# Minibinder edits against a Chitinophaga ECF sigma factor

The target is an RNA polymerase sigma-70 factor of the ECF subfamily, from Chitinophaga.

Target sequence: MPANEGLTDEELLLLLQSDDETALTVLYKRHWQPLFLQAYQVLKDKEACKDLVQELFTELWQKSRRIQLTVSLKAYLSASIRYKVFRHIRQNPVREELFDHLATRMDTASPESELAVKELQTLLNTLIETLPDKCREIFRMSREQHLSYKEIAIRLNVSVKTVENQISIAIRKLRSALGYVLLLIFFVKS

Starting binder sequence: MYTLEELEAALLVVENRGVDHKEYKRLFKKFKKAVKEGDEEKAEKYNKKLNKEFIKIAPSDSQ

In silico complex, binder last:
Amino acid sequence: MPANEGLTDEELLLLLQSDDETALTVLYKRHWQPLFLQAYQVLKDKEACKDLVQELFTELWQKSRRIQLTVSLKAYLSASIRYKVFRHIRQNPVREELFDHLATRMDTASPESELAVKELQTLLNTLIETLPDKCREIFRMSREQHLSYKEIAIRLNVSVKTVENQISIAIRKLRSALGYVLLLIFFVKS
Amino acid sequence: MYTLEELEAALLVVENRGVDHKEYKRLFKKFKKAVKEGDEEKAEKYNKKLNKEFIKIAPSDSQ
């Protein structure tokens, strides 16, 4: 079967609608990694991202005949994984205003309005002030001064392992207050 | 900001799931009109509203 790997997404979708399992395999191989990375950029949970991508292609197989695309398949798959990521996030609820900021950042890496970003930064700064002193110092050196763990270790005369442990403590405490997704956005944007 | 194609793709996703998408569809029509008229301020306004609506209807419905 020489044909399927050279076909467009639209041609493969038509074959999929005719129950061609080989078309599904080609579409999966072509698209899984961009979709996985889109989800992983937000969730940072490899198993969850794998599950969401797998679910997406299972649904595509099952419902292909019901899909009438007026857009590219790539755009449809990207919107589909975005929907699944937001559904997954609701298992770890955050404040509603912060959820809106997360969603905007996920879509294009485009910036939100300055006011909304300022409000999120203020909330995050307040929570950072609740960290133990050493933990806060190391977190700010890493996040705000963009220092590597080695540079922090040298400046504070501690081991790199100590720096790693303190960053882990900071992330855990902030995650319990804000949720995993919000911390990813702050680490990724800087 | 999402492109017109990305916002239309999101509409198709919510339509295919059978969730209440009336507000998204209403906003999408207004966004398309703003783009057609070259009203960049309204286009940006509805772009943001569409994103918020998509997130609102992205469901708690794992049923």

All structures and effects on binding described here are computed predictions rather than measurements.

## Step 1: Y2R and E8M

In the Y2R/E8M variant, the predicted interaction with the target is greatly weakened. In the template, initially the starting design, loop residue Y2 hydrogen-bonds to target R82 and D107, while E8 in helix 1 hydrogen-bonds to target T70. The variant cannot be placed reliably, so its contacts are unknown. Repulsion from target R82 and loss of the T70 bond are both plausible causes.

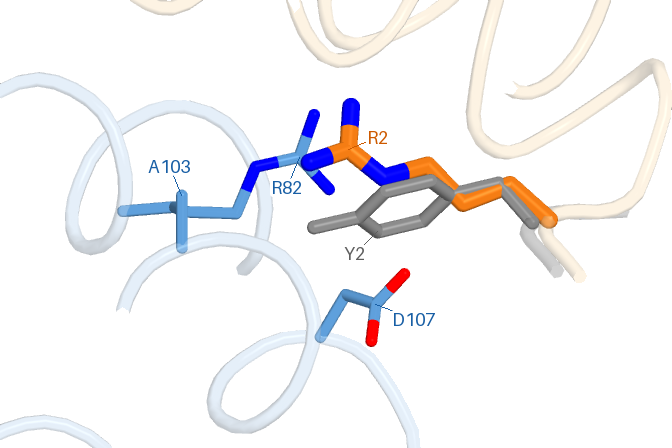
Y2R, overlaid on the template's pose near target R82, A103 and D107, with the old side chain gray, the new one orange and target residues blue. Dashes in these pictures mark polar contacts in a single prediction; the text counts only contacts that most of the models share.

## Step 2: E5L and A58N

Compared with the template, the E5L/A58N variant is predicted to bind far more weakly. Binder E5, in helix 1, lies against target V71 and A75 and hydrogen-bonds to S72. Binder A58, in helix 3, rests on target Y83 and F86. Again no dependable pose emerges. Leucine cannot make glutamate's side-chain hydrogen bonds, and asparagine may suit an aromatic surface poorly, but their effects cannot be separated.

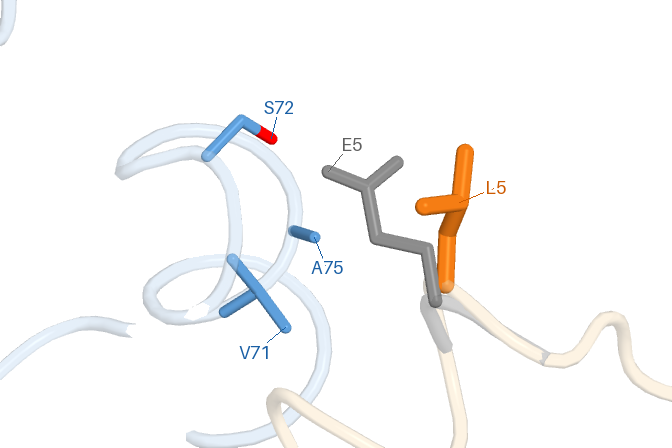
E5L, overlaid on the template's pose near target V71, S72 and A75.

## Step 3: V13E and I55M

The predicted outcome of V13E with I55M is a large loss of target engagement. Binder V13, in helix 1, nestles among target Y76, A79, S80 and Y83. Glutamate there hydrogen-bonds to Y76 and S80 but leaves A79, and the cost of burying a charge may outweigh those bonds. In helix 3, M55 keeps target F86 and reaches L123, but loses F99, A103 and a backbone bond to R90. Either edit could be responsible.

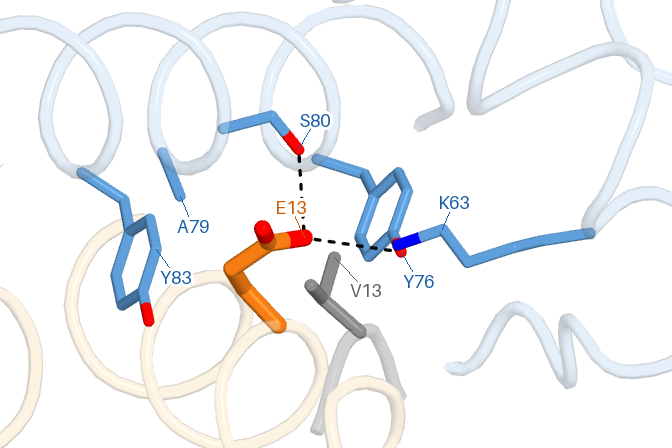
V13E with target Y76, A79, S80 and Y83.

## Step 4: Y2F and R17A

In the Y2F/R17A variant, the modelled interaction is roughly preserved, and the template stays. The pose shifts. Binder F2 still leans on target R82, but loses the hydrogen bonds and the D107 contact. In helix 1, A17 keeps touching target Y83 while giving up the salt bridge to target E59. Removing the arginine also removes a positive charge near target K84 and R87, which may offset the losses.

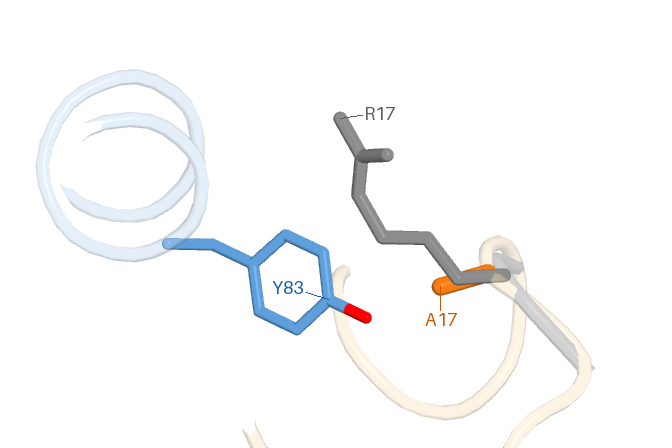
R17A beside target Y83, with the old binder overlaid on the new pose.

## Step 5: Y2W and F54Q

Against the template, the Y2W/F54Q variant is expected to bind much more weakly. Binder W2 retains contact with target R82 and a hydrogen bond to D107. In helix 3, F54 lies across target R82, Y83 and F86, whereas Q54 hydrogen-bonds to R82, keeps F86 and loses Y83. The missing ring is a likely cause, though the tryptophan may contribute.

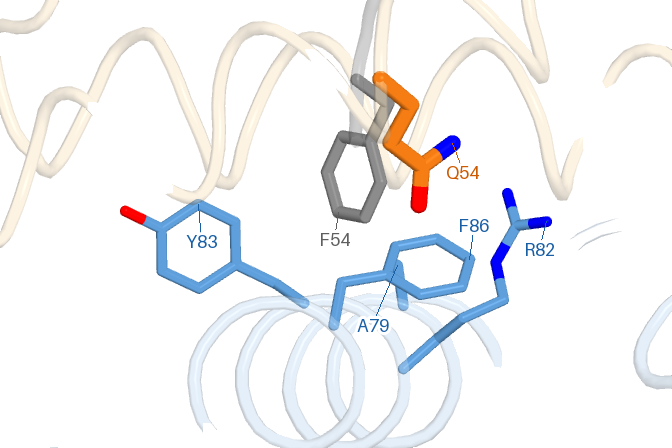
F54Q with target A79, R82, Y83 and F86.

## Step 6: V14R

For engagement of the target, V14R is a predicted loss. Binder V14, in helix 1, touches target Y83, while the arginine finds no lasting partner. The pose shifts: binder Y2 picks up target F187, and binder L12 trades target L69 for V71. A long cationic side chain probably fits poorly beside Y83, whose neighbors K84 and R87 are also positive.

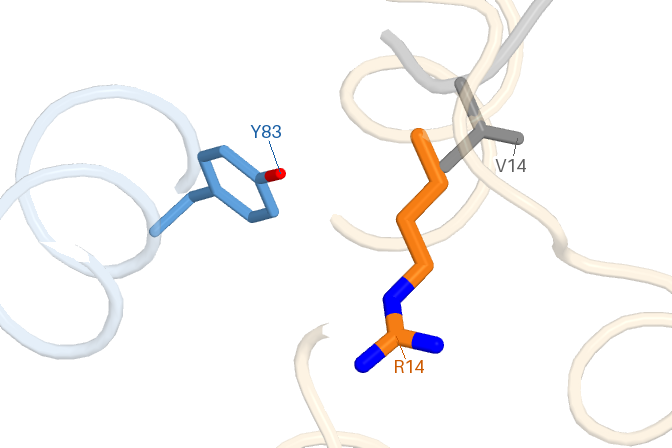
V14R beside target Y83.

## Step 7: E5G

In the E5G variant, the computed interaction is greatly weakened. Glycine only grazes target V71 and gives up both A75 and the hydrogen bonding to S72. A new bond from binder N51 to target D107 does not compensate. Position 5 appears to need a side chain that covers this patch, and glycine may also loosen helix 1.

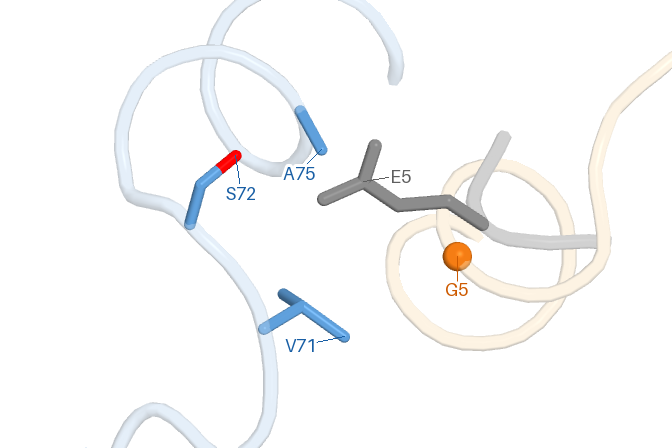
E5G with target V71, S72 and A75.

## Step 8: E5Q and A58V

The E5Q/A58V variant and the template are predicted to bind about equally, so neither edit is kept. Binder Q5 still covers target V71 and A75 but no longer bonds to S72. Binder V58 keeps target Y83 and F86, reaches R87 and adds a backbone hydrogen bond to R90. Either the S72 bonds are dispensable or the valine makes up for them.

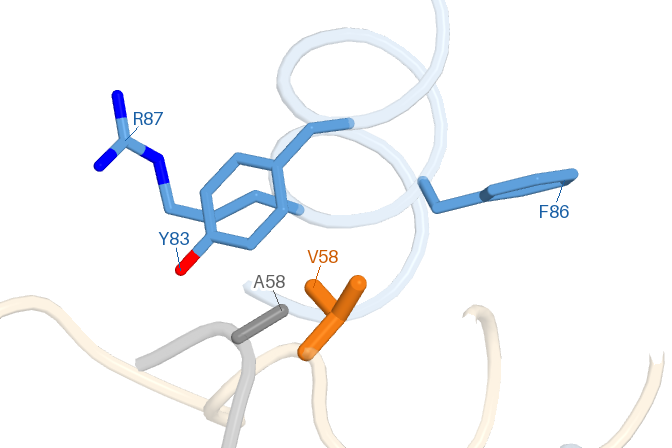
A58V with target Y83, F86 and R87.

## Step 9: N51D

The modelled outcome of N51D is a loss of engagement. Binder N51, in helix 3, only brushes target R82 and A103, and aspartate makes no persistent contact. Elsewhere, binder Y2 stops resting against target D107, and binder I55 loses target F99 and A103. Repulsion from D107 is conceivable, but the contacts at position 51 explain little.

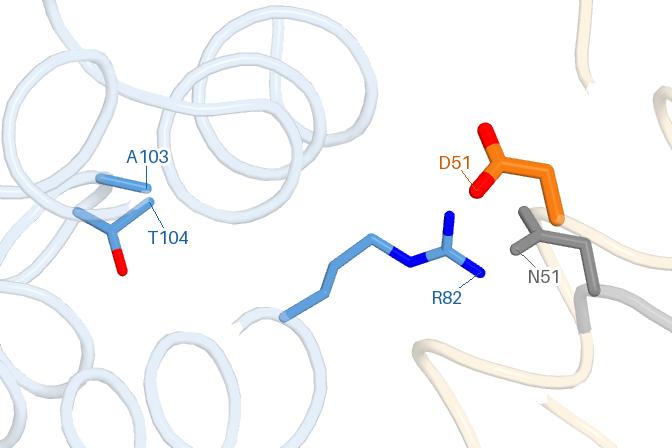
N51D with target R82, A103 and T104.

## Step 10: L12Q

In the L12Q variant, the predicted interaction is strengthened, and this design becomes the template. Binder L12, in helix 1, sits against target L69 and Y76. Glutamine keeps both, touches T70 and hydrogen-bonds to the backbone of target Q68 and T70. Loops often leave backbone groups unpaired, and the amide probably helps by satisfying them without sacrificing leucine's contacts.

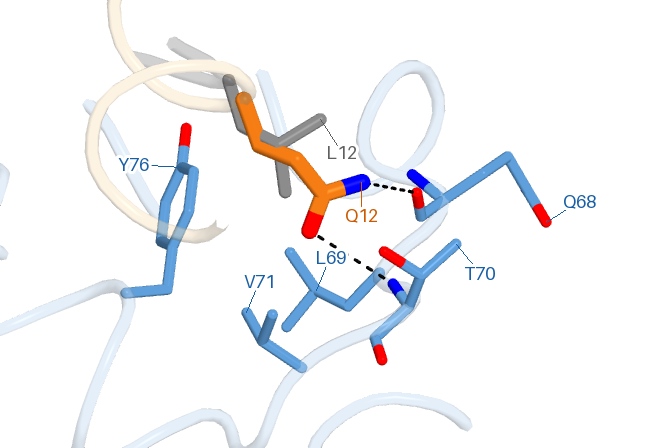
L12Q with target Q68, L69, T70, V71 and Y76.

## Step 11: Q63M

Compared with the new template, the Q63M variant is expected to bind about the same, and the edit is not carried forward. Binder Q63, the last residue, makes a backbone hydrogen bond to target R87, while methionine holds no regular contact. This loop end seems to contribute little.

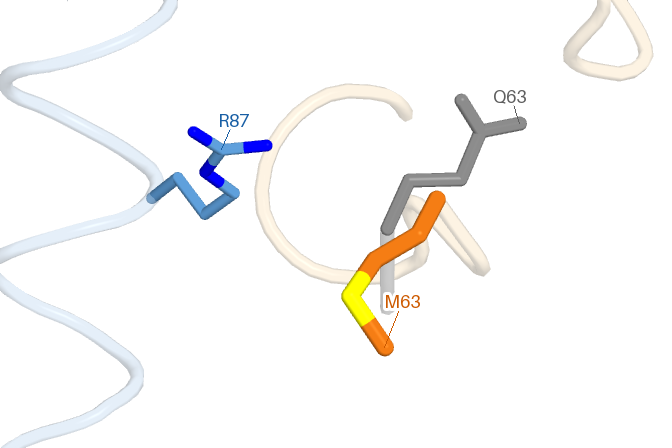
Q63M beside target R87.

## Step 12: A58E

The outcome of A58E for target engagement is a computed loss. Glutamate forms a salt bridge with target R90 but abandons alanine's contacts with Y83 and F86. Binder P59 also loses target R90, and binder D61 loses target Y83. An exposed salt bridge is apparently poor compensation for leaving the aromatic surface.

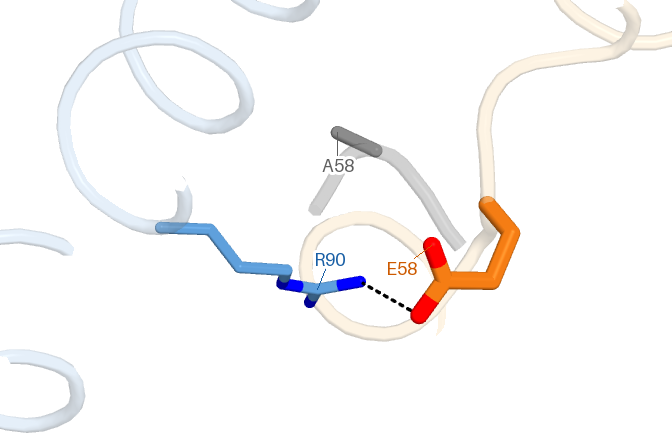
A58E beside target R90, with the old binder overlaid on the new pose.

## Step 13: N16F and D61L

In the N16F/D61L variant, the modelled interaction is weakened. In helix 1, F16 exchanges asparagine's hydrogen bond to target Y76 for contact with target K63, R66 and I67. In the binder's tail, L61 still touches target Y83 but loses aspartate's hydrogen bond to it and the salt bridge to R87. Both edits remove polar pairings, so either may account for the decline.

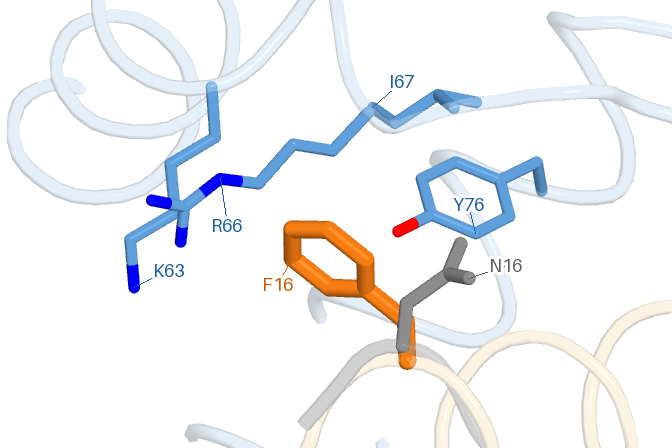
N16F with target K63, R66, I67 and Y76.

## Step 14: E5R and F54I

Against the template, the E5R/F54I variant is predicted to bind far more weakly. Binder R5 only skims target V71, leaving S72 and A75. Binder I54 keeps target F86 but loses R82 and Y83. The salt bridge from binder D61 to target R87 also disappears. Both helices lose contact, and the share of each edit is unknown.

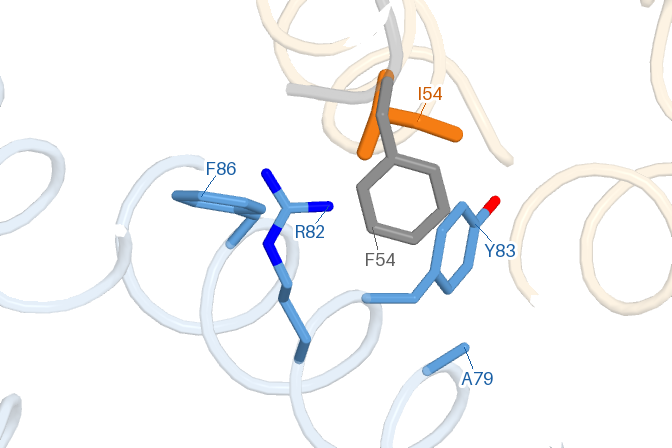
F54I with target A79, R82, Y83 and F86.

## Step 15: N16H and P59L

The predicted outcome of N16H with P59L is improved engagement, and both edits are kept. Binder H16 retains the hydrogen bond to target Y76 and lays its ring against I67 and Y76. In helix 3, P59 rests on target R90, whereas L59 reaches F86 and bonds to R90 through its backbone. Binder I57 gains target Y83, while binder R17 loses its salt bridge to target E59. Added nonpolar contact plausibly explains the gain, though neither edit is tested alone.

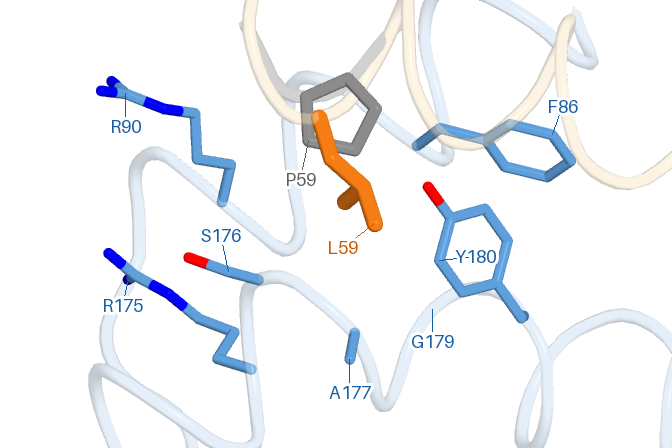
P59L with target F86, R90 and nearby residues, with the old binder overlaid on the new pose.

## The final design

The best design overall carries L12Q, N16H and P59L. It is predicted to bind far better than the start, with a confidently modelled interface.

Final binder sequence: MYTLEELEAALQVVEHRGVDHKEYKRLFKKFKKAVKEGDEEKAEKYNKKLNKEFIKIALSDSQ

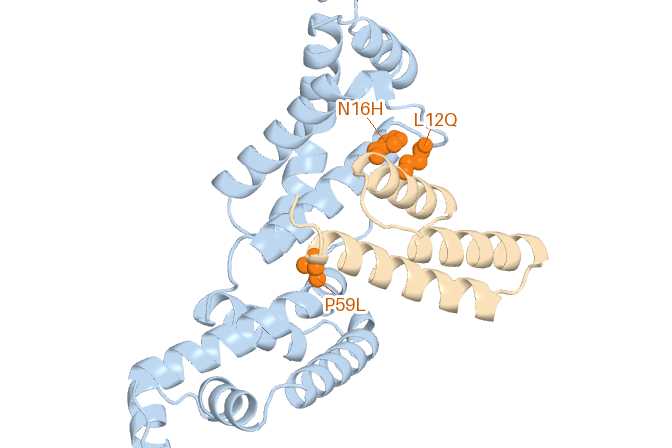
The final complex, with the target pale blue, the binder pale orange and the side chains changed from the start as orange spheres.

## What this target wants

The predictions favor nonpolar cover over target Y83 and F86. Binder V13, V14, F54, I55, I57, A58 and L59 supply it. Position 58 suits a small nonpolar side chain, and position 54 probably needs its ring, although both replacements there come paired with other edits.

Along target residues 67 to 76, the predictions favor side chains that combine close contact with hydrogen bonding: glutamate at binder position 5, glutamine at 12 and, less certainly, histidine at 16. Binder E8 and D61, paired with target T70 and R87, are prudent to keep. Binder positions 17 and 63 look more permissive.

Avoid glycine at binder position 5, aspartate at 51, and charged side chains at 14, 58 and probably 13. In these models, new polar bonds tend to help when existing contacts survive, and fail to pay when they displace contact with the target's nonpolar surface.